# Exploring a minibinder for dephospho-CoA kinase

The target is dephospho-CoA kinase from a Marinimicrobia bacterium, the enzyme that completes coenzyme A synthesis. The site centres on its first strand, the following loop and nearby helices.

Target sequence: MLRVALTGGIGTGKSTASKILNELGAFIFDADKEAKNILKNNETVQSELIAEFGTDIMSGDEKIDNNKLARIAFQDQDHQLRLNSIIHPYVFQEIDEIFDDVLEKGTNDIFVVDAALYL

Starting binder, 91 residues: PSLARQWMEQARIIGALGMDKNSPEFKKAMKKLLNLKEQVEEEAEKRGLVVIPAPGGKLLVMDKRLMTEKDKKIAEKIRKRMDEALEEEAQ

The two are predicted to dock like this:
């Protein structure tokens, strides 16, 4: 199964490139959506982020506040690299798992990783 | 900056020029984008990559070491479709 990274471009949302890939029968993995799911649901990642950035990224309900995390992580390149080093391994693991699942099902000849923001 | 970064920046400039496709500025910017496309594709081959420039300043990237002969045929079909879409974007 052909593995394709779709990167670059302006802004977010459906692109002409992703529409063409869909017409060709591609499975499209939304890596930005998966990064958000990891931030919300993965306790190990949450613990690593709190250890890295402190409790200032937390909301009042003991969860990570994505807006607070974004303000701290995107203030400079060093903070962005630190955020990405924590999140990327888990996103890449999920990509590999979904790739293997789609390959086993045999439903698609093209697998696309679509990443605008986090990769 | 890398050729891939130059491609993406040129696409951003074209987006900032708006929709006046008849202006000399737009035509010049598109000509530069198409020249970068050729350079990106040539550089990718040297690095063992398949890179396909796509509409909206997007790039498709594939590792040649992981591609079967079937995958290579599919990649060429994708390239033809992306080249057609890039030509439509330039008009």
């Amino acid at each position: 199964m052909l593995r394709v990274a779709l990167t670059g471009g302006i802004g977010t949302g459906k692109s002409t490139a992703s529409k063409i890939l869909n017409e060709l029968g591609a499975f499209i993995f939304d890596a930005d959506k998966e990064a958000k799911n990891i931030l919300k649901n993965n306790e190990t990642v949450q613990s690593e982020l709190i250890a890295e950035f402190g409790t200032d990224i937390m909301s009042g309900d003991e969860k990570i506040d994505n807006n607070k995390l974004a303000r701290i992580a995107f203030q400079d390149q060093d903070h962005q690299l630190r955020l990405n080093s924590i999140i990327h391994p888990y996103v890449f693991q999920e990509i590999d798992e979904i790739f293997d699942d789609v390959l086993e099902k045999g439903t698609n000849d093209i697998f696309v990783v679509d990443a605008a923001l986090y990769l | 900056p890398s050729l891939a970064r130059q491609w993406m920046e040129q696409a951003r400039i074209i987006g900032a020029l708006g929709m006046d496709k008849n202006s000399p500025e737009f035509k010049k910017a598109m000509k530069k984008l198409l020249n970068l496309k050729e350079q990106v594709e040539e550089e990718a081959e040297k690095r063992g990559l398949v890179v396909i420039p796509a509409p909206g300043g997007k790039l498709l990237v594939m590792d040649k070491r992981l591609m079967t002969e079937k995958d290579k045929k599919i990649a060429e079909k994708i390239r033809k479709r992306m080249d057609e879409a890039l030509e439509e974007e330039a008009q």

All structures and outcomes here are computed rather than measured, so real binding may differ.

Initially, the binder's second strand pairs with the target's first, and its third helix lies against target Leu2, Ile20 and Leu21. Residues belong to the binder unless marked as the target's.

## Step 1: isoleucine in place of Arg12, glutamate in place of Leu34, leucine in place of Lys58, isoleucine in place of Val61

Arg12, in the first helix, touches target Ile10, while Leu34 has no lasting contact. On the second strand, Lys58 hydrogen-bonds to target Gly8 and Val61 pairs with target Ala5. What should these swaps do to engagement?

Result: Predicted engagement is stronger, and this becomes the working design. The binder shifts, setting Ile12 against target Ala31, His88, Phe92 and Ala115. Leu58 loses the hydrogen bond but still packs, Ile61 keeps the pairing, and Glu34 stays off the interface. Burying Ile12 in a largely nonpolar patch may help, though no swap is tested alone.

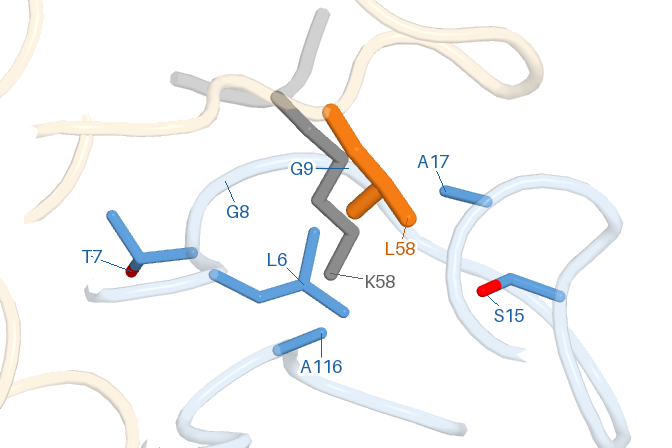
Leucine (orange) in place of Lys58 (gray), with target Leu6, Gly8 and Gly9 (blue). These views use one predicted model apiece and draw its polar contacts as dashes; the text counts only contacts that most of the models share.

## Step 2: leucine in place of Trp7, alanine in place of Leu60

Trp7, in the first helix, rests on target Thr7 and Gly8. Leu60, on the pairing strand, meets target Val4, Leu6 and Leu21. Is binding preserved?

Result: It is predicted to be preserved and improved, so both swaps carry forward. Leu7 keeps the same partners and Ala60 only grazes the target strand, while Met8 gains target Thr7 and Val113, and Gln10 hydrogen-bonds to target Gln80. Less bulk may let the first helix settle better.

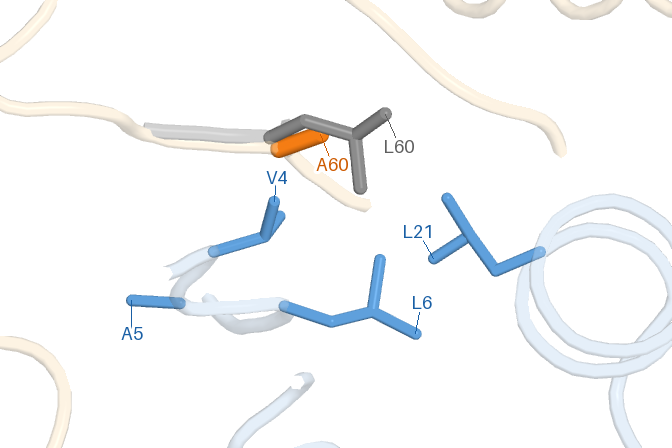
Alanine in place of Leu60, with target Val4, Ala5, Leu6 and Leu21.

## Step 3: phenylalanine in place of Leu7, arginine in place of Ile12 and Leu58, leucine in place of Ala60

Leu7, Leu58 and Ala60 line the target's first strand and loop, and Ile12 occupies the nonpolar patch. A colleague expects poorer binding: does the prediction agree?

Result: Yes, it is far poorer, and the swaps are dropped. The binder shifts, Phe7 loses contact and Arg12 leaves the patch, which probably suits a charge poorly. Leu60 packs again and Arg58 forms a salt bridge with target Asp114, but these gains do not compensate.

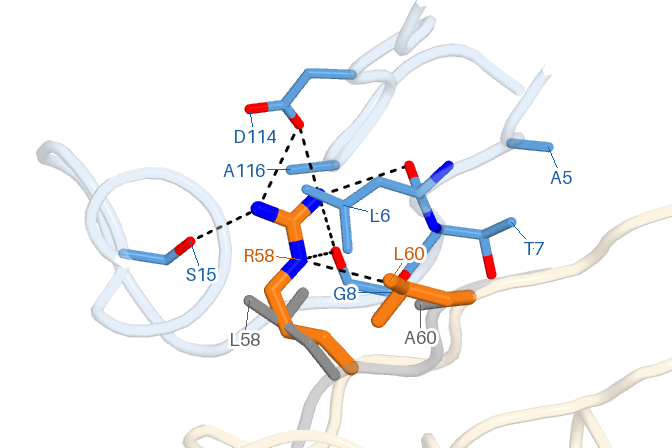
Arginine in place of Leu58 and leucine in place of Ala60, with target Leu6, Ser15 and Asp114.

## Step 4: valine in place of Gly57, asparagine in place of Asp71, tyrosine in place of Ala75, glutamate in place of Met82

Gly57 brushes target Gly8 and Gly9. In the third helix, Asp71 and Ala75 lie by target Leu2, and Met82 covers target Ala17, Ile20 and Leu21. Does this variant stick better?

Result: No, predicted binding is much worse, and the working design stands. The binder cannot be placed reliably, so new contacts are unknown. Glutamate facing a nonpolar helix surface is one plausible cause.

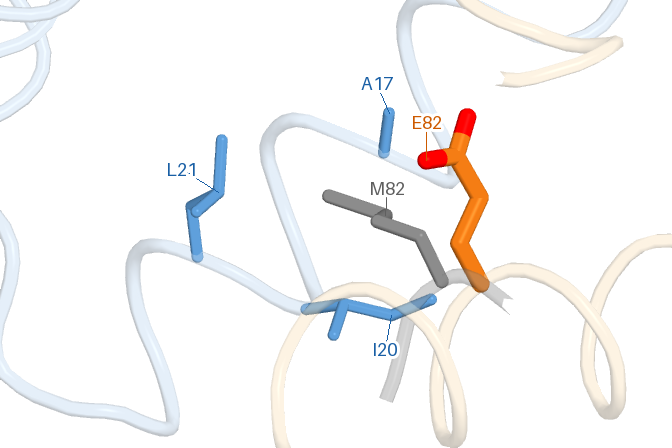
Glutamate in place of Met82, with target Ala17, Ile20 and Leu21.

## Step 5: tryptophan in place of Ile12, lysine in place of Glu25, histidine in place of Pro55, phenylalanine in place of Ala60

Ile12 fills its patch, Glu25 in the second helix meets target Ala70 and Arg71, Pro55 touches target Thr16, and Ala60 skims the target strand. Does binding improve or worsen?

Result: It worsens greatly in the prediction, and nothing is kept. In a shifted pose, Trp12 meets target Leu117, Lys25 loses contact, His55 grazes target Gly13, and Phe60 reaches target Ala17 and Leu21. The large rings may not fit the earlier arrangement.

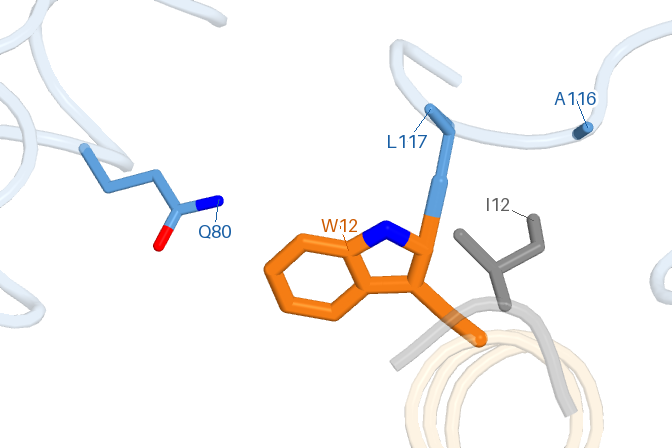
Tryptophan in place of Ile12, with target Gln80, Ala116 and Leu117, and the old binder overlaid on the new pose.

## Step 6: asparagine in place of Lys70, glutamate in place of Ile78

In the third helix, Lys70 forms a salt bridge with target Asp109, and Ile78 rests on target Leu21. Which way does affinity move?

Result: Predicted affinity falls steeply, and both swaps are discarded. No dependable pose emerges. Removing a charge pair while putting a carboxylate beside leucine could unseat this helix.

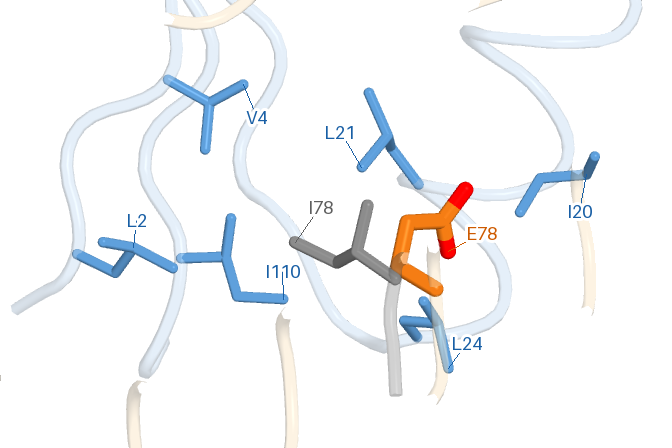
Glutamate in place of Ile78, overlaid on the earlier pose, with target Leu21, Leu24 and Ile110.

## Step 7: glutamine in place of Arg5 and Lys32, valine in place of Leu59, isoleucine in place of Ala60

Arg5 touches target Phe92, Lys32 hydrogen-bonds to target Gln80, and Leu59 pairs with target Thr7 beside the lightly engaged Ala60. What is the likely consequence for engagement?

Result: Weaker engagement is predicted, so the working design stays. Gln5 keeps its partner, but Gln32 loses the hydrogen bond. Val59 gives up its backbone pairing while Ile60 pairs with target Ala5, suggesting a less favorable strand alignment.

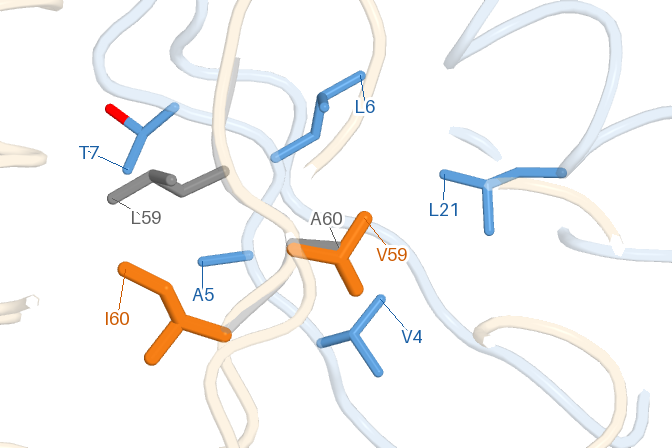
Valine in place of Leu59 and isoleucine in place of Ala60, with target Val4 through Thr7.

## Step 8: leucine in place of Glu9, valine in place of Ile13, glutamine in place of Ala16, histidine in place of Glu25

Glu9 and Ile13 both meet target His88, Ala16 touches target Ala35, and Glu25 lies against target Arg71. Does binding hold up?

Result: No, modelled binding is greatly reduced, and the variant is set aside. Gln16 gains a hydrogen bond to target Asp32, but Leu9 lacks the one to target His88. Val13 loses target Ile87 and His88, and His25 moves to target Phe74. A looser fit around target His88 may contribute.

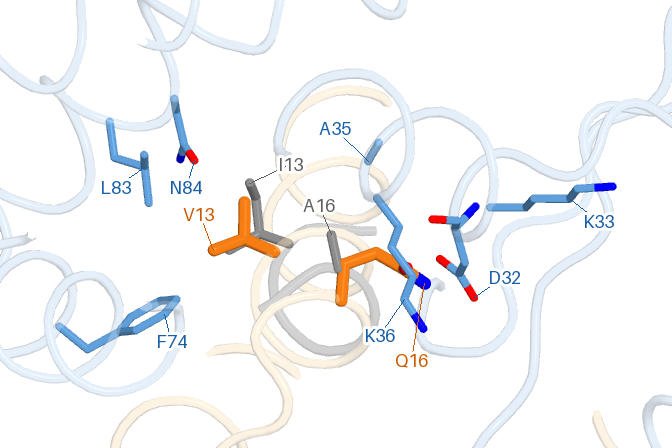
Glutamine in place of Ala16 and valine in place of Ile13, with target Asp32, Ala35, Phe74 and Leu83.

## Step 9: methionine in place of Leu7, glutamine in place of Phe26

Leu7 touches target Thr7 and Gly8, and Phe26 in the second helix covers target Leu119. Is it true that this variant binds more poorly?

Result: Yes, far more poorly by prediction, and neither swap stays. Met7 retains only target Thr7, and Gln26 hardly reaches target Leu119. Trading an aromatic ring for a polar amide probably sacrifices useful packing, though methionine may share the cost.

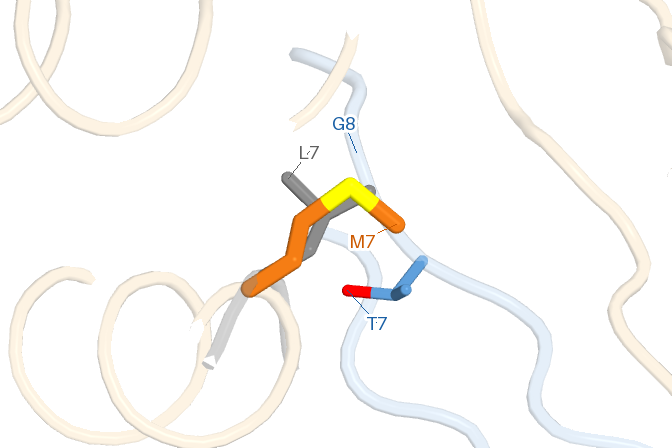
Methionine in place of Leu7, with target Thr7 and Gly8.

## Step 10: tryptophan in place of Ile14 and Ile78, serine in place of Leu17, valine in place of Ala29

Ile14 touches target Leu117, Ile78 meets target Leu21, and Leu17 and Ala29 both contact target Phe74. Do these swaps give a better grip?

Result: No, the computed grip is much worse, and they are dropped. The pose is too uncertain to read. Crowding by the tryptophans and lost nonpolar packing at Ser17 are both possible.

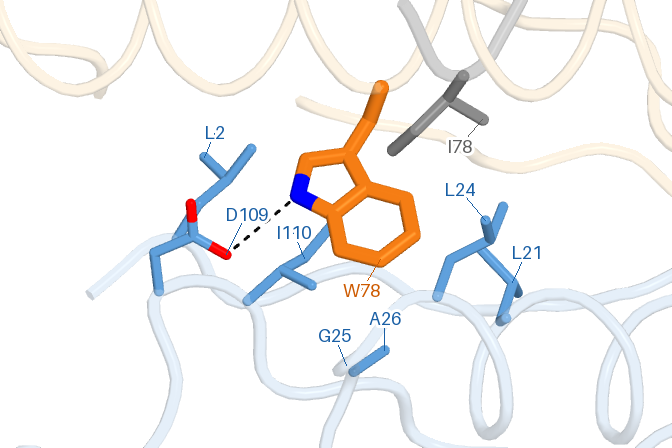
Tryptophan in place of Ile78, with target Leu2, Leu21, Leu24 and Ile110.

## Step 11: alanine in place of Leu7, glutamate in place of Ile12, lysine in place of Glu25, arginine in place of Lys32

The old residues touch target Thr7, Phe92, Arg71 and Gln80, respectively. Does the combination help or hurt binding?

Result: It hurts predicted binding badly and is not kept. The binder shifts, leaving Ala7, Lys25 and Arg32 without stable partners. Glu12 hydrogen-bonds to target Gly9, away from the nonpolar patch, again suggesting that the patch disfavors charge.

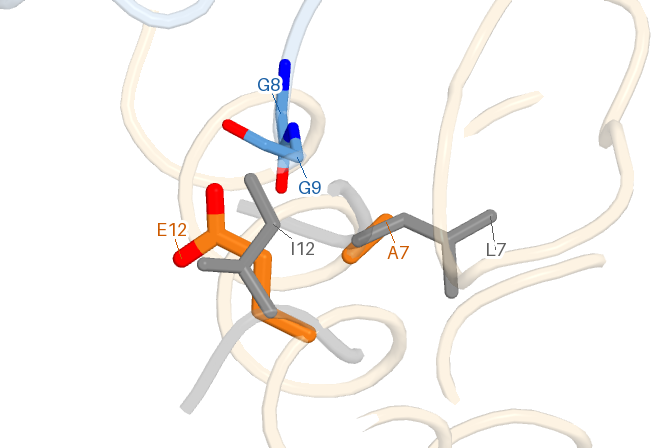
Glutamate in place of Ile12 and alanine in place of Leu7, with target Gly8 and Gly9, and the old binder overlaid on the new pose.

## Step 12: threonine in place of Ala60, glutamate in place of Ala75

Ala60 lightly touches target Val4, Ala5 and Leu6, and Ala75 grazes target Leu2. Where does affinity go?

Result: Predicted affinity stays about level, and the working design is unchanged. Thr60 makes the same light contacts, and Glu75 has no regular partner. Threonine seems small enough for this position.

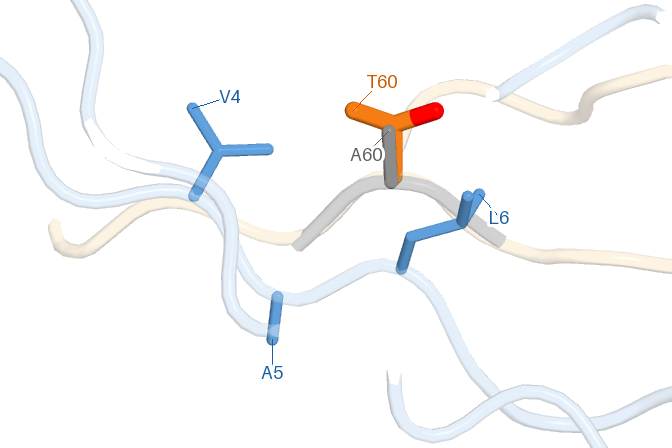
Threonine in place of Ala60, with target Val4, Ala5 and Leu6.

## Step 13: histidine in place of Lys28, tyrosine in place of Lys37

These second-helix lysines hydrogen-bond to backbone, Lys28 at target Phe74 and Gln75, and Lys37 at target Gly8. How should engagement respond?

Result: Little change is predicted, and neither swap is adopted. Both residues lose their hydrogen bonds, though Tyr37 still lies against target Gly8. New bonds elsewhere, including Gly57 to target Gly9, may offset the loss.

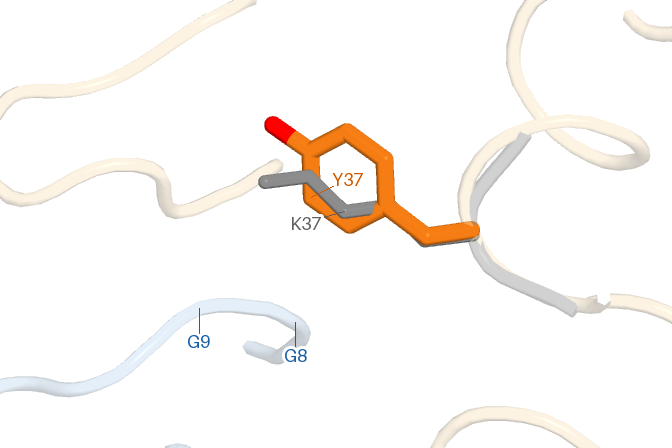
Tyrosine in place of Lys37, with target Gly8 and Gly9.

## Step 14: glutamate in place of Lys28, tyrosine in place of Ile74

Lys28 bonds to target Phe74 and Gln75, while the binder's Ile74 sits against target Leu2 and Ile110. Is binding retained?

Result: Yes, it is essentially preserved in the prediction, and the working design stands. Glu28 loses contact, while Tyr74 keeps target Ile110 and hydrogen-bonds to target Asp109. Together with step 13, this suggests Lys28 is dispensable.

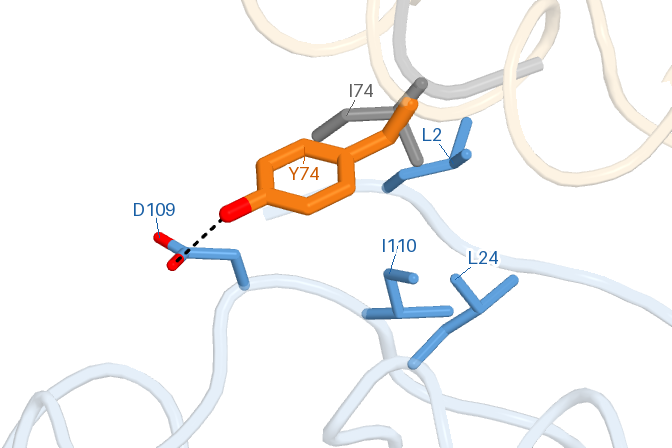
Tyrosine in place of Ile74, with target Leu2, Asp109 and Ile110.

## Step 15: valine in place of Glu9 and Ile12

Both old residues lie against target His88 and Phe92. Would a colleague be justified in expecting weaker binding?

Result: Yes, modelled binding is weaker, and the swaps are dropped. Val9 keeps both partners but loses a hydrogen bond. Val12 reaches neither, although it stays by target Ala31 and Ala115. The shorter side chain may underfill the patch.

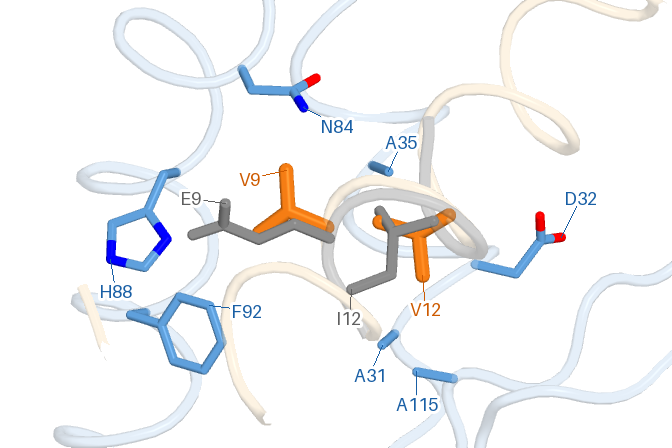
Valine in place of Glu9 and Ile12, with target Ala31, His88, Phe92 and Ala115.

## Step 16: valine in place of Ile13, aspartate in place of Glu25

Ile13 contacts target Phe74, Leu83, Ile87 and His88, and Glu25 meets target Ala70 and Arg71. Does shortening both make the binder stick better?

Result: No, predicted binding stays roughly where it is, and neither swap is taken. Val13 keeps target Phe74 and His88, and Asp25 makes only glancing contacts. This tolerance suggests that Val13 alone does not explain step 8.

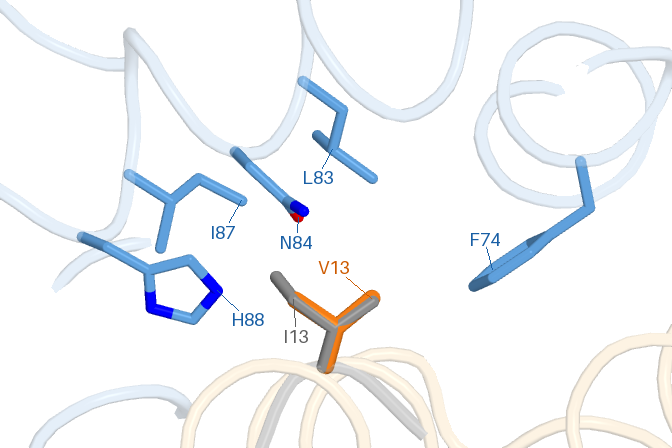
Valine in place of Ile13, with target Phe74, Leu83, Ile87 and His88.

## Which design leads overall?

The step 2 design leads, with far better predicted binding than the start and a confidently modelled interface. It carries Leu7, Ile12, Glu34, Leu58, Ala60 and Ile61.

Final sequence: PSLARQLMEQAIIIGALGMDKNSPEFKKAMKKLENLKEQVEEEAEKRGLVVIPAPGGLLAIMDKRLMTEKDKKIAEKIRKRMDEALEEEAQ

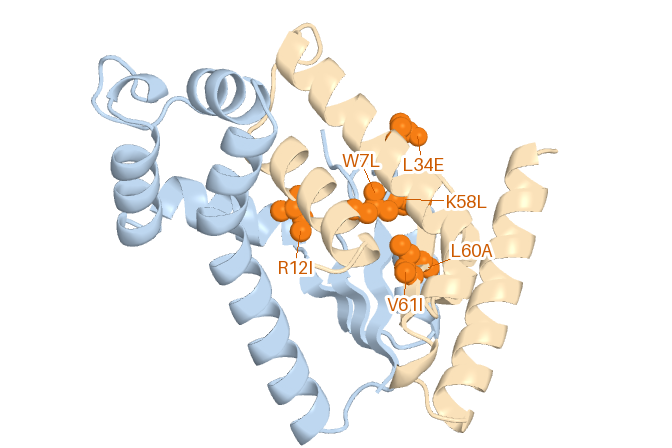
The final complex, with the target pale blue, the binder pale orange and side chains that differ from the start as orange spheres.

## What does this target want from a binder?

Because every step combines swaps, individual preferences are inferences. The predictions favor backbone pairing from binder positions 59 and 61 to target Thr7 and Ala5, with leucine at 58 and a small residue, alanine or threonine, at 60.

In the first two helices, they favor nonpolar packing: isoleucine at 12 against target His88 and Phe92, supported by Leu7, Met8, Leu17 and Phe26, with isoleucine or valine at 13. In the third, they favor nonpolar Ile78 and Met82 against target Leu21, and Lys70 beside target Asp109.

Binder positions 28, 37, 74 and 75 tolerate the swaps in the neutral variants. The predictions disfavor charge or a large ring at 12, bulk at 60, loss of the acid at 25, and polar or charged replacements at 17, 26, 78 and 82.